Side-chain swaps in a minibinder against a GIY-YIG nuclease family protein

The binder covers a mostly helical surface on its target, a GIY-YIG nuclease family protein from Bacteroidota. Leucines and aromatic side chains form a nonpolar patch there, surrounded by charged residues, many of them positive. All structures and binding outcomes here are computational predictions, not measured results.

Target sequence: MFFVYILFSEKFDKYYVGQTNDFTDRLKRHNDGYDGFTKPYRPWIKALVLEKQTRAEAMELERKLKNLSKQRLIAFISKYRVE

Starting binder, 94 residues: SEEEDEESASKILKELRKIIVKNTKAARKVYKNSKDKKEIKKAARKAARASLKVDKLFDKLKKYKLSKKQKKVHRKLEDLYVELLIILDKLDDR

Structure prediction before any mutation:
Amino acid sequence: MFFVYILFSEKFDKYYVGQTNDFTDRLKRHNDGYDGFTKPYRPWIKALVLEKQTRAEAMELERKLKNLSKQRLIAFISKYRVE
Amino acid sequence: SEEEDEESASKILKELRKIIVKNTKAARKVYKNSKDKKEIKKAARKAARASLKVDKLFDKLKKYKLSKKQKKVHRKLEDLYVELLIILDKLDDR
């Protein structure tokens, strides 16, 4: 099982999109400072986590979400939750 | 020319709207009404193919200088495309 996730940094008003096979571990590693790109903006919380059956599907969704503007990523999260 | 760019961009914007609206509506209908896993998977594949075509058309649109009105339409279509991406993912999860 593969996960595409969106994290939110409330303190810095930033979003981060990633992919993993173990979301619980990956979120902990981000907040422990193991990733140089996310370390400056800790702490991170889960905004949305989506499951995919294959790595290829997860990578494709990750790519599409990373291409969204911040405004449209926020819209994706909010509209996904109510649908 | 600016006139040629406006006509070419207008054609692309119309095609984008057609693809996004048609496929989002079709995907939502299957998502809400179908219990057939084969039908759901077929709808997901159709939505995924539509999403690929939309990506290519948005990239093609970058070649043209858009008028203010066309920029507004472009932003609206990007907003509508978010809805197609959502329903595609939800179909994959069914």

In the computed starting structure, helix 3 of the binder lies across target F76 and Y80, reaching target R72 at one end and target K52 at the other, while helix 2 sits beside target E60 and K64.

Each mutant is made from the incumbent, the best design so far, and compared with it. Target residues are always marked as such, and all others belong to the binder.

1. Q: What does E78Q, in helix 3, do? A: It is disfavored by the calculation, and the starting design stays. E78 rests against target R72 and forms a salt bridge with it. Glutamine has a similar shape but no charge, so a negative charge may be useful here. The mutant cannot be placed reliably on the target, which leaves its contacts unknown.

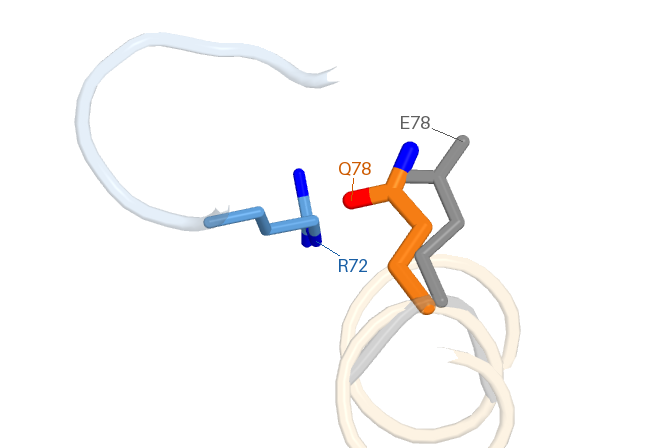
E78Q beside target R72, overlaid on the earlier design's pose, with the old side chain gray, the new one orange and the target's residues blue. Dashes in these pictures mark polar contacts in a single prediction; the text counts only contacts that most of the models share.

2. Q: How does S51Y+L85E, spanning helices 2 and 3, fare? A: The predicted effect is strongly negative, and both swaps are dropped. In the incumbent, S51 hydrogen-bonds to target K64 and L85 lies against target F76. The mutant has no dependable modelled position. A carboxylate could be costly next to that ring, and tyrosine could crowd the space serine occupies, but the two effects cannot be separated.

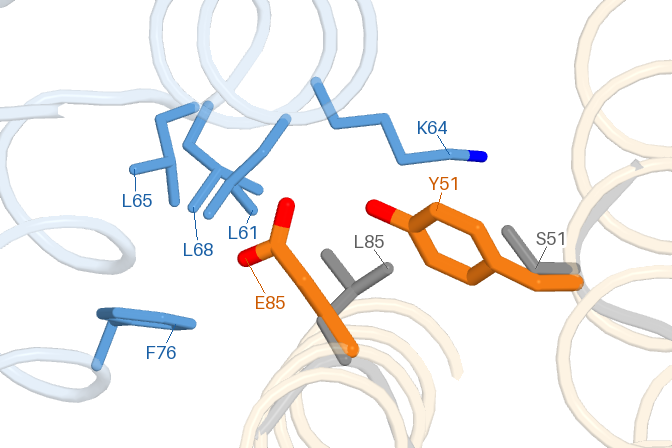
S51Y+L85E overlaid on the earlier pose, with target L61, K64, L65, L68 and F76.

3. Q: What follows from D89Q, late in helix 3? A: It is computed to be favorable and becomes the incumbent. D89 has a salt bridge to target K52 and a hydrogen bond to target Y80. Q89 trades these for a hydrogen bond to target K52 and still leans on target L50 and Y80. Elsewhere, R28 loses its salt bridge to target E83. A neutral amide probably suits this partly nonpolar site better than a charge, which is costly to shield from water.

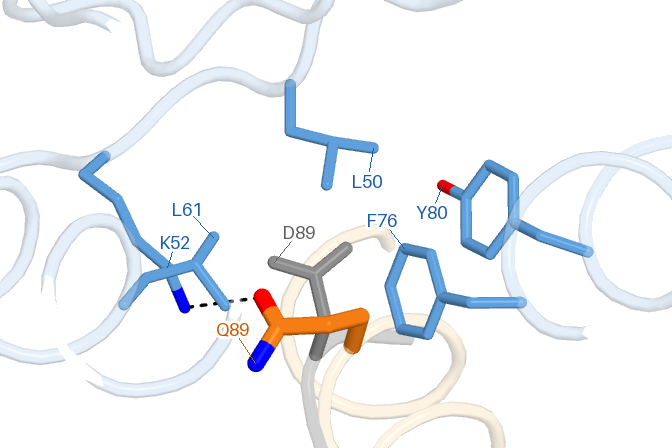
D89Q among target L50, K52, L61, F76 and Y80.

4. Q: What about Y81R, in the middle of helix 3? A: It is strongly disfavored by the calculation, so tyrosine stays. Y81 only grazes target K64 in the incumbent, and the mutant yields no trustworthy placement. So light a contact does not explain the size of the loss, though an added positive charge near that lysine might.

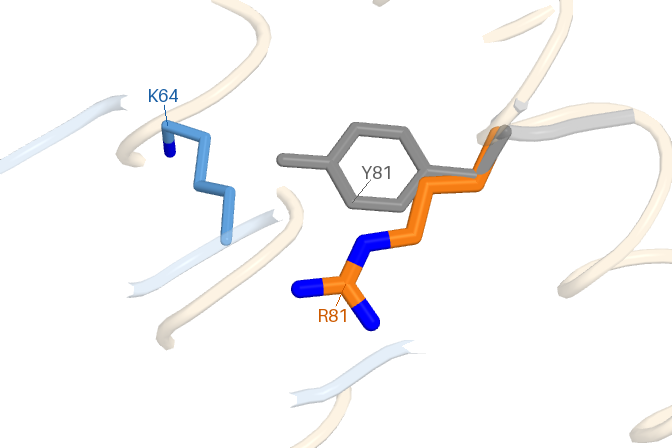
Y81R overlaid on the earlier pose, next to target K64.

5. Q: How does D79E, in helix 3, compare? A: It is computed to be unfavorable and is set aside. D79 forms a salt bridge with target R72, whereas E79 hardly meets that residue. The charge is unchanged, which suggests that the longer side chain fits this spot less well.

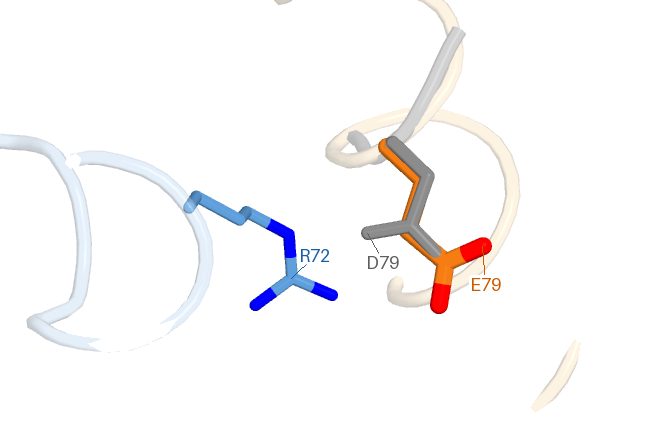
D79E with target R72.

6. Q: What is the effect of I86V, also in helix 3? A: The predicted effect is positive, and the swap is carried forward. Valine is one carbon smaller yet sits against the same target residues, F76, K79 and Y80. New packing appears between V82 and target A75, E83 and target K79, and D93 and target Y80. The smaller side chain may let the helix settle closer.

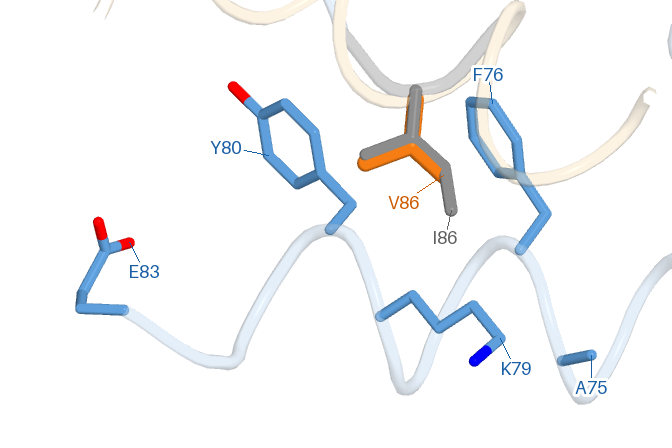
I86V with target A75, F76, K79, Y80 and E83.

7. Q: What happens with S51L+D93A, in helix 2 and at the end of helix 3? A: The pair is favored by the calculation and joins the incumbent. S51 gives up its hydrogen bond to target K64, and D93 its hydrogen bond and packing with target Y80. Their replacements only brush those residues. Meanwhile Y81 gains contact with target L68, and Q89 with target L61 and F76. Better nonpolar packing nearby may outweigh the lost bonds, though neither swap can be credited alone.

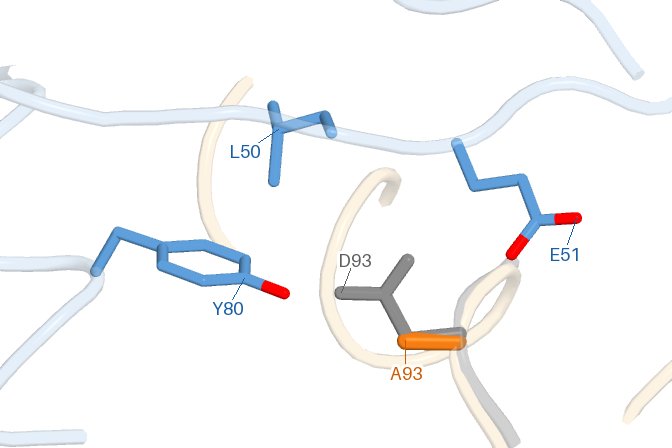
D93A with target L50, E51 and Y80.

8. Q: Where does Q89I, in helix 3, lead? A: It is computed to be strongly unfavorable, and Q89 stays. Isoleucine keeps the contacts with target L50, L61, F76 and Y80 but cannot hydrogen-bond to target K52. L85 also loses its packing against target K64. The site seems to suit a side chain that both packs and offers a polar tip, and isoleucine's branching may fit poorly too.

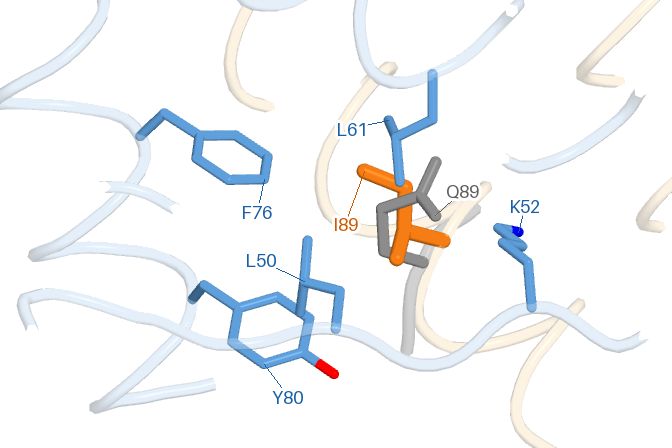
Q89I among target L50, K52, L61, F76 and Y80.

9. Q: What does Y81R+I87L, both in helix 3, bring? A: The predicted effect is large and negative, so the incumbent holds. Y81 now rests on target L68, while I87 has no consistent partner on the target. The mutant's position is too uncertain to assign contacts. Y81R alone is similarly costly in mutant 4, making arginine the likelier cause.

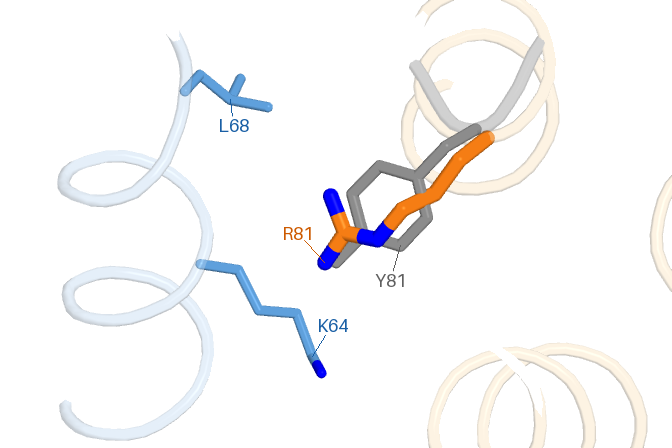
Y81R overlaid on the earlier pose, with target K64 and L68.

10. Q: How does L52R, in helix 2, fare? A: It is favored by the calculation and becomes the incumbent. Leucine scarcely reaches target E60, whereas arginine forms a salt bridge with it. D55 loses its own salt bridge to target R63. Giving the target's acidic side chain a long, positive partner appears to be worth that exchange.

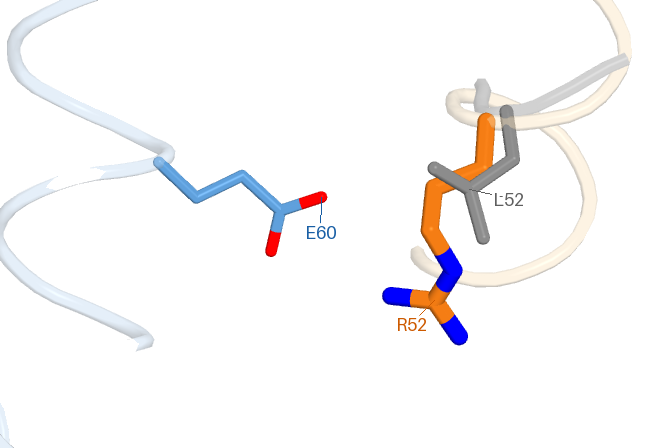
L52R with target E60.

11. Q: What comes of L85T+D92E, both in helix 3? A: The pair is strongly disfavored by the calculation and is dropped. L85 touches target K64 and F76, but the shorter threonine retains only the ring contact. E92 keeps the salt bridge D92 makes to target K52 while approaching the like charge of target E57. Reduced packing or repulsion could be responsible, and this mutant alone cannot say which.

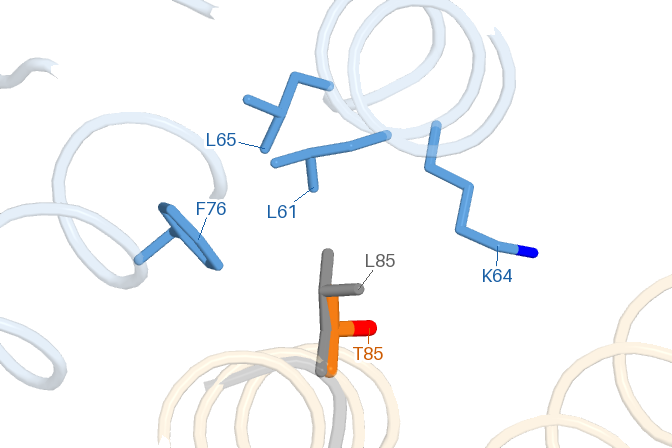
L85T with target L61, K64, L65 and F76.

12. Q: What does D79N do in helix 3? A: It is computed to be about neutral, and D79 stays. The salt bridge to target R72 becomes a hydrogen bond, and R75 loses its backbone hydrogen bond to the same residue. A charge at position 79 therefore seems dispensable in this incumbent.

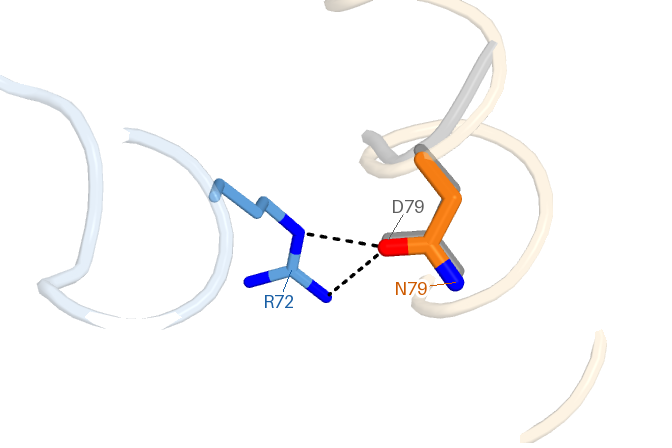
D79N with target R72.

13. Q: And R75M, earlier in helix 3? A: The calculation shows little change, and the swap is not kept. Methionine preserves the backbone hydrogen bond to target R72. Main-chain bonds need not depend on the side chain, which may explain the tolerance.

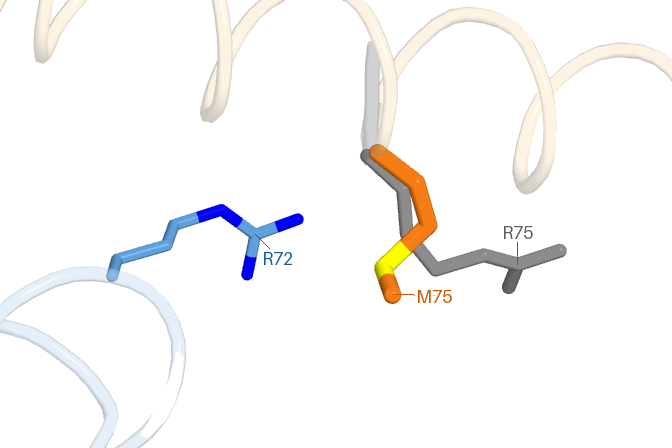
R75M with target R72.

14. Q: What is the effect of S8D, in helix 1? A: The predicted effect is roughly neutral, leaving the incumbent in place. Neither serine nor aspartate makes lasting contact with the target, so the added charge presumably lies too far away to matter.

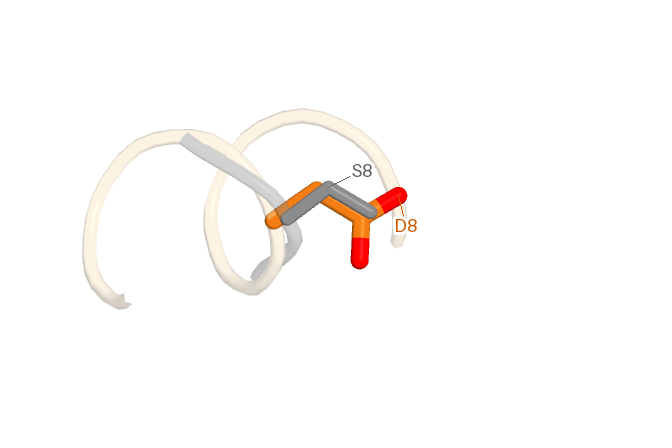
S8D, with no target residue near enough to be drawn.

15. Q: How does Y81Q+V82I, at neighboring positions in helix 3, compare? A: It is neither favored nor disfavored by the calculation, and is not adopted. Position 81 trades packing against target L68 for a hydrogen bond to target K64. The larger I82 picks up target L68, loses target A75 and keeps target R72 and F76. E78 loses its salt bridge to target R72. Isoleucine may cover what tyrosine vacates, although neither swap is tested separately.

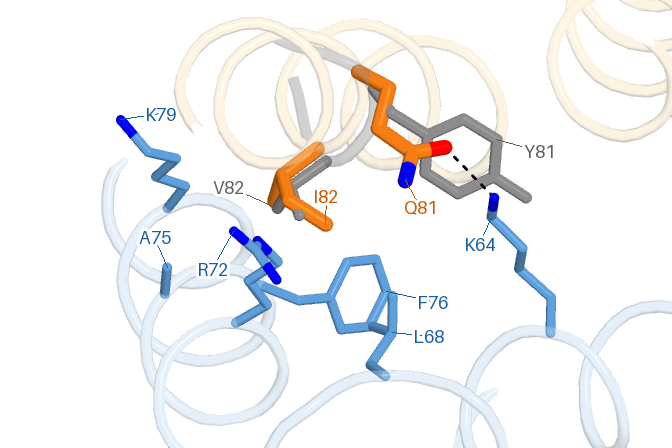
Y81Q+V82I with target K64, L68, R72, A75, F76 and K79.

16. Q: What follows from A93M, at the end of helix 3? A: The computed outcome is about the same, so alanine remains. Both side chains merely skim target Y80, and methionine's extra length apparently finds nothing useful to fill.

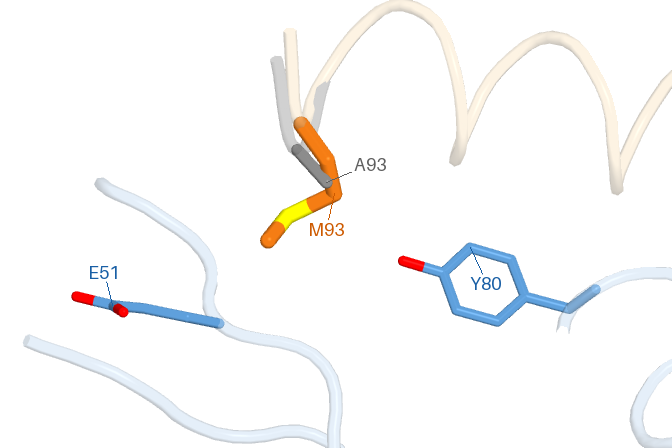
A93M with target E51 and Y80.

17. Q: What about K35N+D92E, in a loop and helix 3? A: The pair is computed to be roughly neutral and is not carried forward. Position 35 has no stable target contact before or after. E92 keeps the salt bridge to target K52 and presses against target E57 despite their like charges, while L85 gains contact with target L61. Tolerance of D92E here points to L85T as the probable cause of the loss in mutant 11.

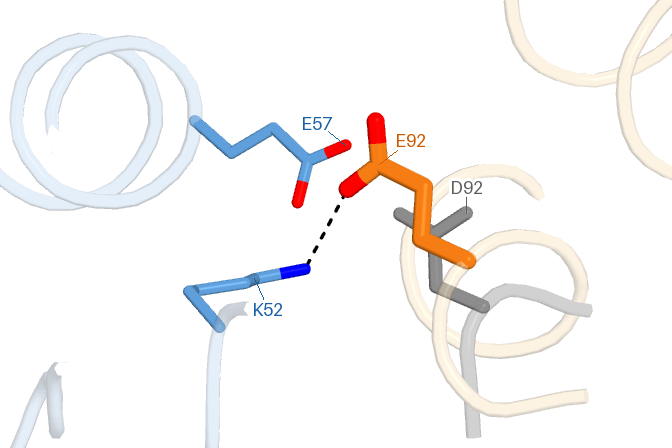
D92E with target K52 and E57.

18. Q: What happens with D79G, in helix 3? A: The predicted effect is close to neutral, and the incumbent stands. Glycine makes almost no contact with target R72, and the salt bridges from both D79 and E78 to that residue disappear. The contacts do not explain this tolerance, but it suggests that a lost salt bridge alone does not account for mutant 5.

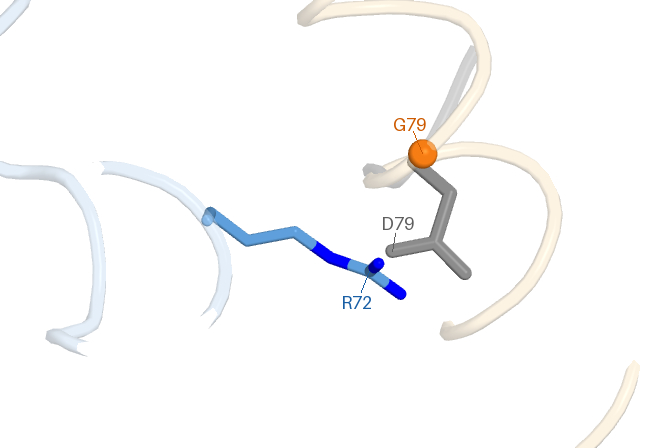
D79G with target R72.

19. Q: How does E78D, in helix 3, fare? A: It is computed to make little difference, and E78 stays. The shorter aspartate still lies against target R72 but forms no salt bridge, and E83 loses its salt bridge to target K79. Set beside E78Q, this hints that negative charge matters more than an exact pairing, though the two mutants come from different incumbents.

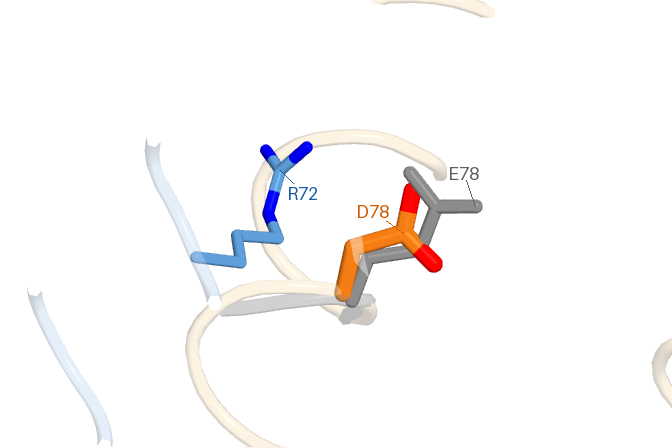
E78D with target R72.

The best design overall is mutant 10, which carries S51L+L52R+I86V+D89Q+D93A. It is strongly favored by the calculation over the start, and its interface is predicted with confidence.

Final sequence: SEEEDEESASKILKELRKIIVKNTKAARKVYKNSKDKKEIKKAARKAARALRKVDKLFDKLKKYKLSKKQKKVHRKLEDLYVELLVILQKLDAR

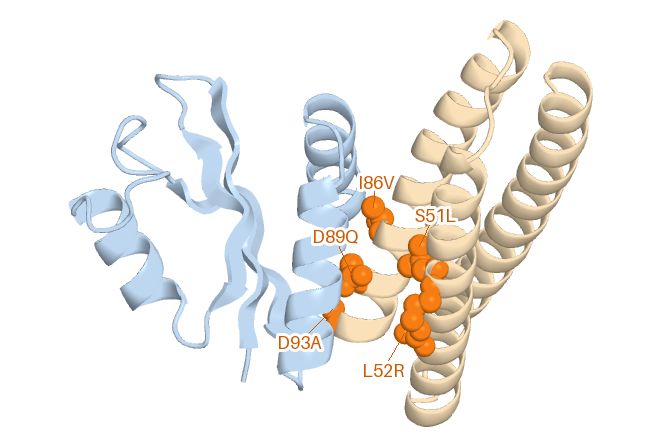
The whole final complex, with the target pale blue, the binder pale orange and the side chains that differ from the start as orange spheres.

The predictions favor a binder whose helix 3 lays nonpolar side chains over target F76 and its neighbors. V82, L85 and V86 form this center, with valine preferred to isoleucine at 86, and Y81 covers target L68. At 89 they favor glutamine over aspartate or isoleucine, probably because it packs into the nonpolar patch while hydrogen-bonding to target K52. Leucine at 51 and alanine at 93 are favored as a pair.

Around the center, the preferred design matches charges: R52 meets target E60, D55 meets target K64, E78 and D79 meet target R72, E83 meets target K79, and D92 meets target K52. K90 adds a hydrogen bond to the backbone of target Y80. The comparisons support arginine at 52 and, less firmly, an acid at 78, while several salt bridges can go at little predicted cost.

The calculations argue against arginine at 81, isoleucine at 89, glutamine at 78, glutamate at 79 and, probably, a charged or short polar side chain at 85.